Side-chain replacements in a minibinder against aminoglycoside 6'-N-acetyltransferase I

The starting design was an 88-residue minibinder that set helices 1 and 3 and a long C-terminal loop against its target, aminoglycoside 6'-N-acetyltransferase I from Bacilli.

Target sequence: MEKITCTTWNNHYLDEAIQLYLDVFTKDPWNDDITYDDITSYFERLLHMNTFEGYIALSESGALLAVSVGFIRPWYKGIEYHLDSFYMASDYQGKGVGTVFLNAIKKALCQKNIPSIVLDTDMGYPAEYFYRKNGFEQSENGVTLYGSTKNPS

Starting binder: MRRYRYNYEINSDEFALKLFEELIEALEESGGSEEYLEEAYELFEDYETADEEEKRKIVSELIDLIIEVEKAGIADIDLDIDPPFPPN

The two are predicted to dock like this:
Amino acid sequence: MEKITCTTWNNHYLDEAIQLYLDVFTKDPWNDDITYDDITSYFERLLHMNTFEGYIALSESGALLAVSVGFIRPWYKGIEYHLDSFYMASDYQGKGVGTVFLNAIKKALCQKNIPSIVLDTDMGYPAEYFYRKNGFEQSENGVTLYGSTKNPS
Amino acid sequence: MRRYRYNYEINSDEFALKLFEELIEALEESGGSEEYLEEAYELFEDYETADEEEKRKIVSELIDLIIEVEKAGIADIDLDIDPPFPPN
């Protein structure tokens, strides 16, 4: 496996992270109808969080290979990394790089005394399989609830 | 209906059927796994007649079974699944 470097997020990589997101999610199987400005806005909202937390993986040449972005949840009985996006360059997929990157993230969080990662993903899709193979478990005692804040318009 | 989940139009049948295939083949090759094999076939039968919402639940149960089989040391199932995964 090519030697990769995993490290904490650095704003120097913002434009490259946005472009990588577009390169990945506008193609099969995702085919998202999104623009550079859409993804810029998404990243800006995350970066303005007081507890923003992110990680990157770089190739030997310094090219951006993978990104994880999210934030640290403020729960007073447990501090958790909420993993909001996790994506990587298509030509590195299917080679175990995602697991290597995830394990590096776990190590970094452990060193910061953040003992767990929380995420939401769709039931019965490949992402669930990936996370389950990497030690994630479904919450047994929780539910996710949706409520509108206003009438439809 | 999910408003904040990623939305791609992939028919998940291909992924699900590959998981069933890999698990059943591995269980058949391992021997001494009749109870797990029975569970796998029951999930598959349910899958064949399920609507899309129920199919996703059945696949999640199939993932549970795969993890259990691996923890039992009976088989290892390895589909090469890596990111990307869109935000929620």

All structures and binding changes here were computed, not measured. The binder's helices covered target residues M123 to K133, while its loop lay among target aromatics, including F25, W30 and Y131. Each variant was compared with the parent sequence, the best design up to that point.

S12->D + R56->Y + V59->I + N88->M, checked in silico, looked like a wash. Binder Y56 added a hydrogen bond to target Y125, while M88 gave one up to the backbone of target D120, perhaps an even trade. I59 still met target G124, and D12 found no steady partner.

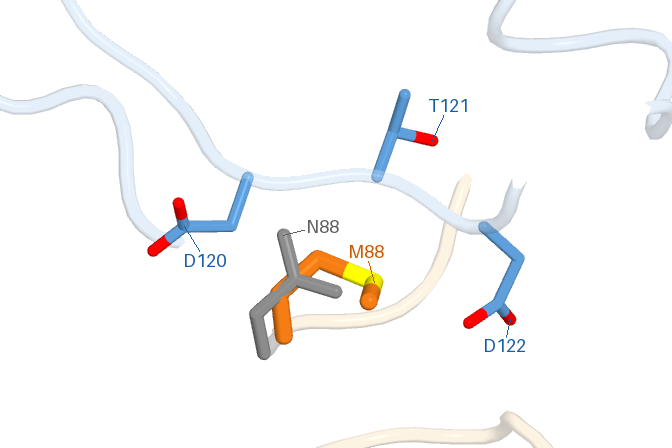
N88->M near target D120, T121 and D122, with the old side chain gray, the new one orange and target residues blue. Only one of the repeated predictions is pictured each time, with dashes for its possible hydrogen bonds; the text goes by what most predictions agree on, which may be fewer bonds.

When F15->H + L79->M + D80->E was introduced, predicted binding held steady. Binder H15 retained only P126 of its target partners, losing Y125 and Y129, and M79 and E80 merely grazed the surface. The thinner contacts did not explain the tie.

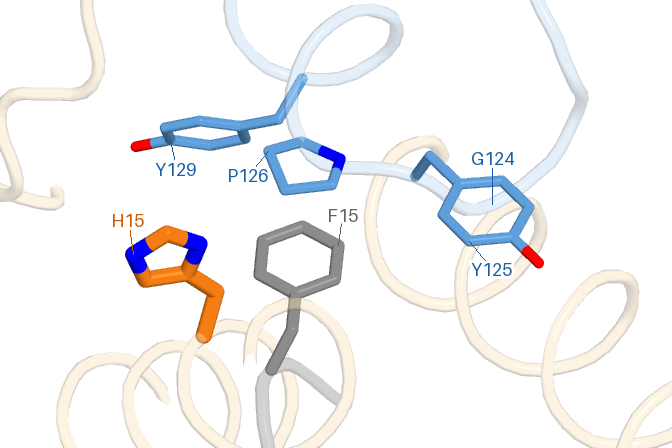
F15->H beside target Y125, P126 and Y129.

The L19->A + E70->I + F85->L variant was expected to bind more weakly than the parent sequence. Binder A19 no longer reached target Y129, and I70 could not form the salt bridge to target K133. L85 kept its backbone bond to target F86 but lost the rings of F130 and Y131. Any of these losses could have mattered.

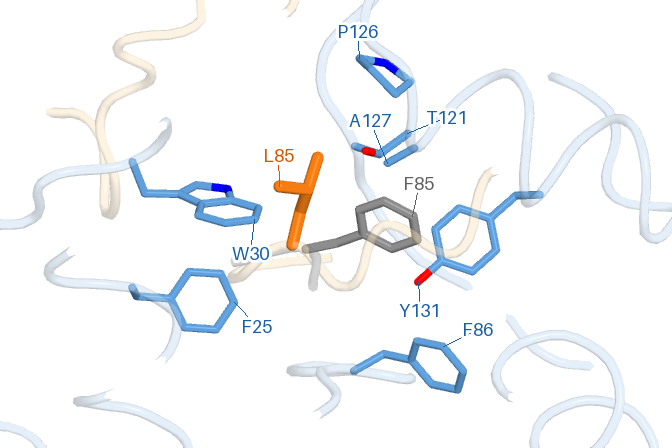
F85->L among target F86, A127 and Y131.

The modelled consequence of E9->T + P84->N was stronger binding, and this variant became the parent sequence. Binder N84 stayed against target V24, F25, W30 and Y87 and added a hydrogen bond to the backbone of target M88, which proline could not donate. Binder D80 also gained bonds to the backbone of target K95 and G96. T9 only brushed the target, though its share was not isolated.

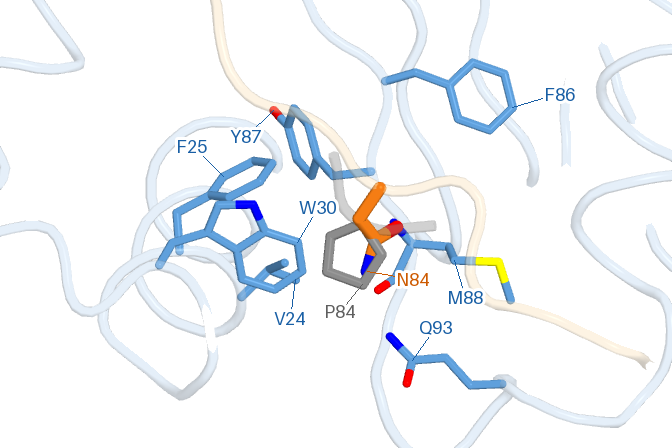
P84->N among target V24, F25, W30, Y87 and M88.

With L79->R + D80->E, engagement was predicted to be impaired. Binder R79 hardly met target Y129, and E80 lost the bonds to target K95 and G96. Glutamate had been tolerated before those bonds formed, so its extra length may have mattered only in this arrangement.

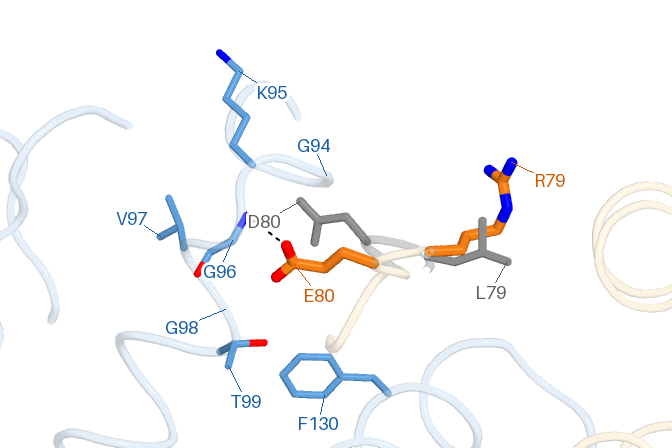
D80->E and L79->R near target G94, K95, G96 and F130.

Y6->Q + Y8->W + I81->V looked like an upgrade in silico and was carried forward. Binder W8 lay on target G124 and Y125, where tyrosine had met W30, D122 and Y125. The smaller V81 kept target P126 and Y129 and added F130, suggesting a better hydrophobic fit. Position 6 had no steady contact before or after, while binder N11 gained a hydrogen bond to target D28.

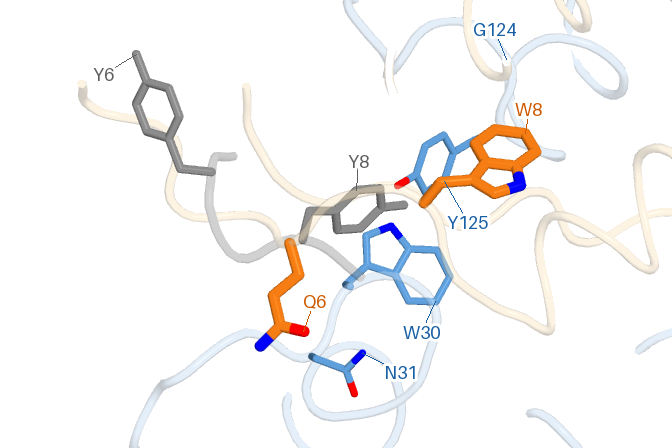
Y8->W and Y6->Q near target W30, N31, G124 and Y125, with the old binder laid onto the new pose.

When L19->M + I63->V + P83->V entered the parent sequence, computed binding stayed about level. Binder M19 loosened on target Y129, and V63 lost target E128 but kept Y129 and R132. V83 met target F86, M88 and F130 as proline had. Staying nonpolar probably preserved enough packing.

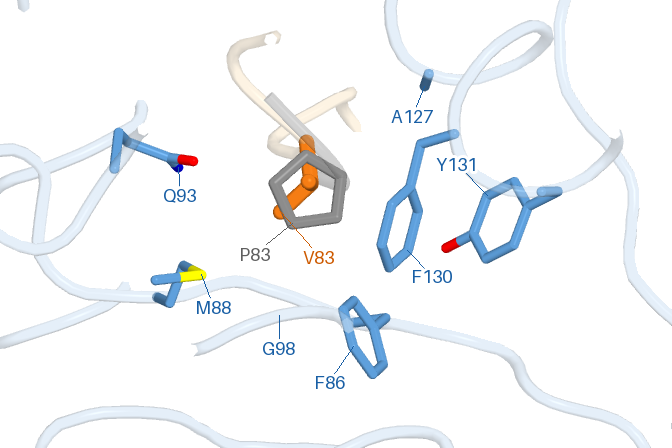
P83->V among target F86, M88 and F130.

The R56->I + D80->N + P83->K variant was predicted to bind far more weakly, and its pose shifted. Binder I56 lost a hydrogen bond to target M123, and N80 lost the backbone bonds to target G94, K95 and G96. K83 left target F86, M88 and F130, a greasy patch probably ill suited to a charge.

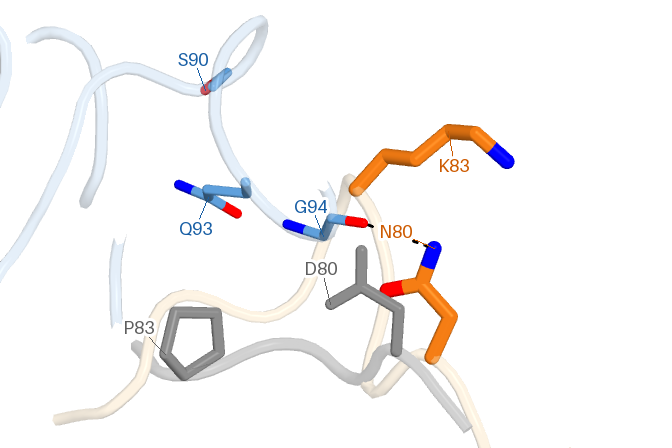
P83->K and D80->N near target S90, Q93 and G94, with the old binder laid onto the new pose.

The computed consequence of R56->I + F85->E + P86->I was weakened binding. Binder E85 hydrogen-bonded to target T121 but shed the phenyl ring's packing on target L83, F86 and L119, plausibly a poor exchange. I86 lost target F25 and W30, and I56 again lacked the bond to target M123.

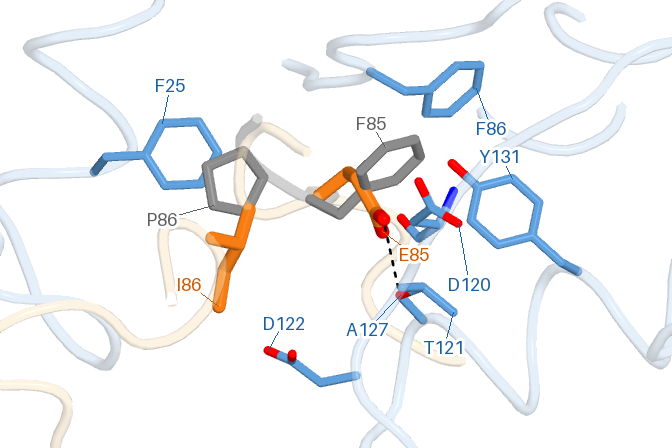
F85->E and P86->I near target F25, F86, T121 and Y131.

With S60->L + I63->D + E70->L + F85->V, predicted engagement was severely impaired, and no reliable pose emerged to show new contacts. The replacements removed the polar partners of target E128 and K133, put an acid where isoleucine had touched E128, and shrank the side chain at binder position 85.

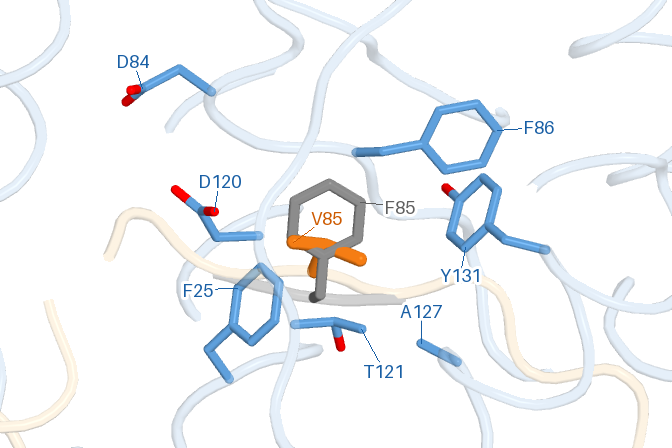
F85->V with target F86, T121, A127 and Y131.

W8->I + V59->F + P87->L looked like a downgrade in silico. Binder I8 only skimmed target Y125, and L87 lost proline's contacts with target Y21 and Y42. F59 added packing on target Y125, apparently too little to compensate.

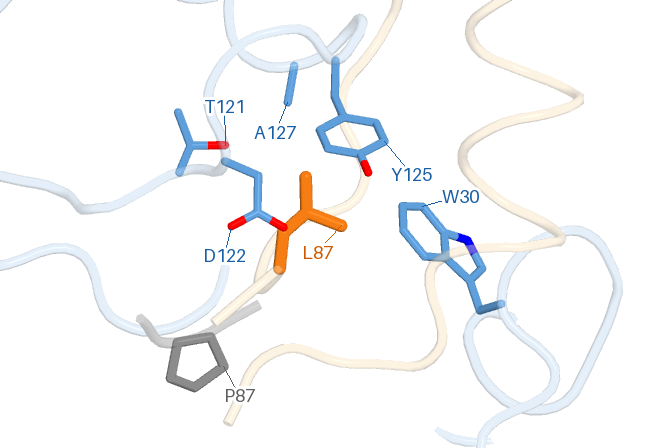
P87->L near target W30, T121 and D122, with the old binder laid onto the new pose.

When R2->E + L19->K was introduced, predicted binding declined. Binder E2 lost the packing and hydrogen bond that arginine had made with target Y146. K19 still lay on target Y129, but may have brought an unwelcome charge to a largely nonpolar contact.

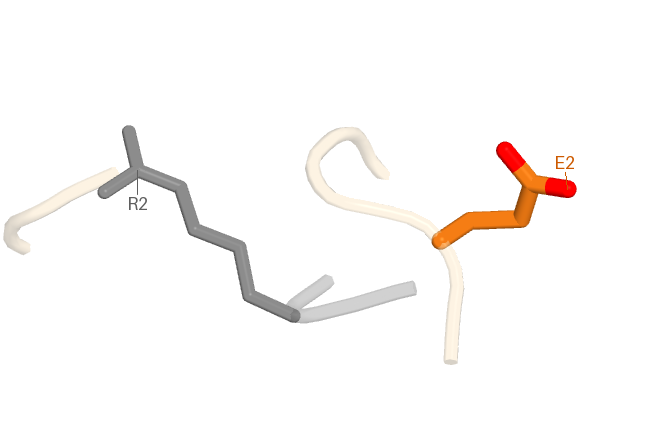
R2->E, with the old binder laid onto the new pose and no target residue close enough to draw.

The S12->Y + I63->E + L79->M + F85->D variant was expected to bind much more weakly. Binder Y12 gained a hydrogen bond to target Y125, and M79 changed little. E63, however, sat near the like charge of target E128, and D85 traded packing on target L83 and L119 for bonds to T121 and Y131. Repulsion and the cost of burying an acid probably outweighed the new bonds.

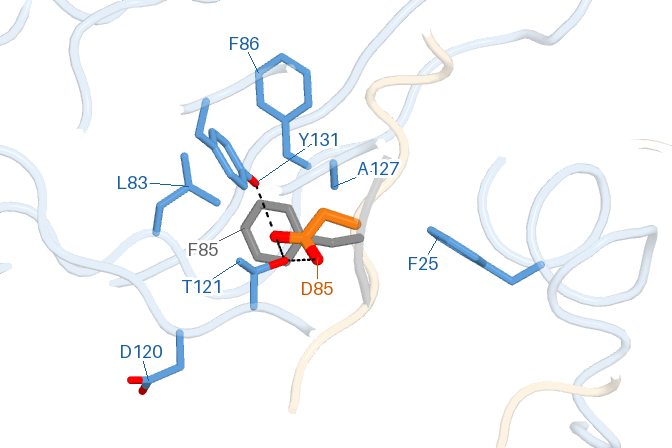
F85->D among target L83, F86, T121 and Y131.

The predicted consequence of F15->L + F85->M was preserved binding. Binder L15 lost target Y129 but held Y125 and P126. M85 kept target L119, T121 and Y131, suggesting that a long, flexible hydrophobe could stand in for the ring. Leucine, in an earlier parent sequence, had reached none of these.

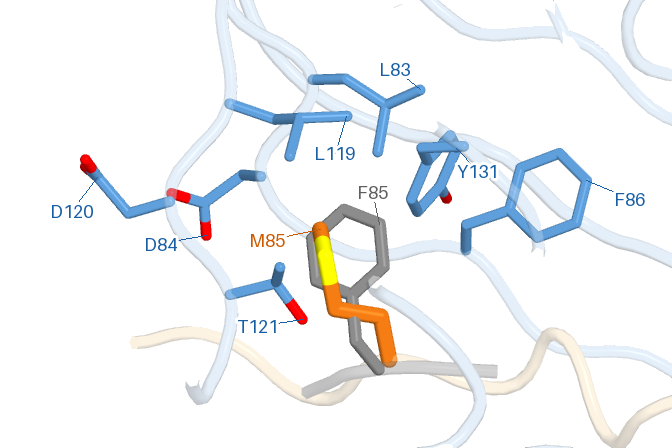
F85->M among target F86, L119, T121 and Y131.

With I66->K + L79->K + D80->S, modelled engagement fell sharply and the pose moved. Binder K66 hydrogen-bonded to target Y129 but lay near the positive charge of target K133. K79 had no steady contact, and S80 lost aspartate's hold on the backbone of target G94 to G96.

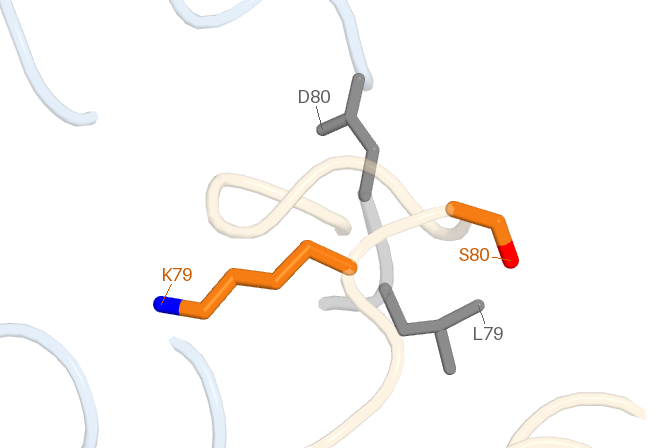
D80->S and L79->K, with the old binder laid onto the new pose and no target residue close enough to draw.

S60->H + I77->V + D82->T + P86->K looked like an upgrade in silico and became the parent sequence. Binder H60 kept the hydrogen bond to target E128 and added one to Q138. V77 regained a backbone bond to target Y129, and T82 kept its bond to target Q93 while packing on W30 and P126. K86 lay along target Y21 and F25 and formed a salt bridge with D32, a setting that seemed to suit lysine's nonpolar stem and charged tip. No variant separated these contributions.

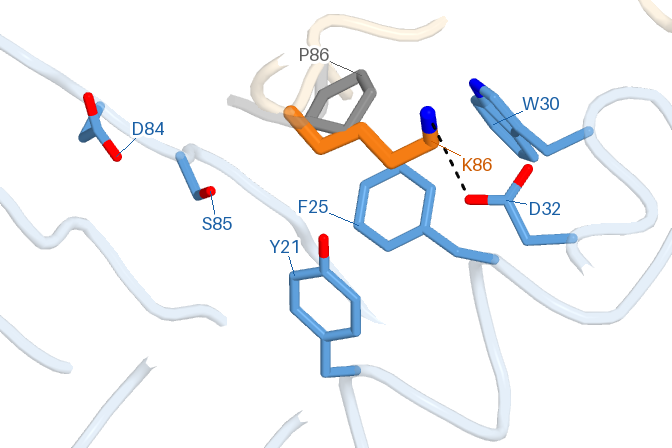
P86->K beside target Y21, F25 and D32.

That variant was the best overall, with a confidently modelled interface and far better predicted binding than the start. It carried Y6->Q + Y8->W + E9->T + S60->H + I77->V + I81->V + D82->T + P84->N + P86->K.

Final binder: MRRYRQNWTINSDEFALKLFEELIEALEESGGSEEYLEEAYELFEDYETADEEEKRKIVHELIDLIIEVEKAGIADVDLDVTPNFKPN

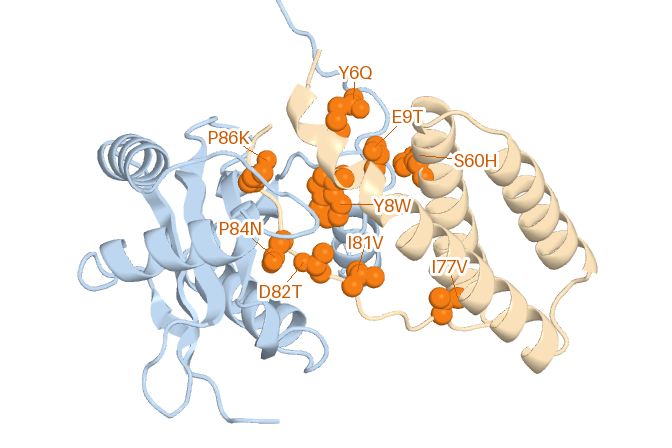
The final complex, with the target pale blue, the binder pale orange and side chains that differ from the start as orange spheres.

Because replacements came in groups, each positional preference remained an inference. In the binder's loop, the predictions favored aspartate at 80 against the target backbone near G94, compact nonpolar residues at 81 and 83 by target F130, and threonine at 82. They also favored asparagine at 84 for the backbone of target M88, phenylalanine or methionine at 85 by target L119 and Y131, lysine at 86 for target D32, and proline at 87.

On the binder's helices, the predictions favored tryptophan at 8 over target Y125 and hydrophobes at 19, 63 and 66 around target Y129. Histidine at 60 and acids at 64 and 70 complemented target E128, R132 and K133, respectively. Best avoided, by these predictions, were acids at binder positions 2, 63 and 85, positive charges at 19, 66, 79 and 83, and replacements that broke the backbone bonds made by binder D80.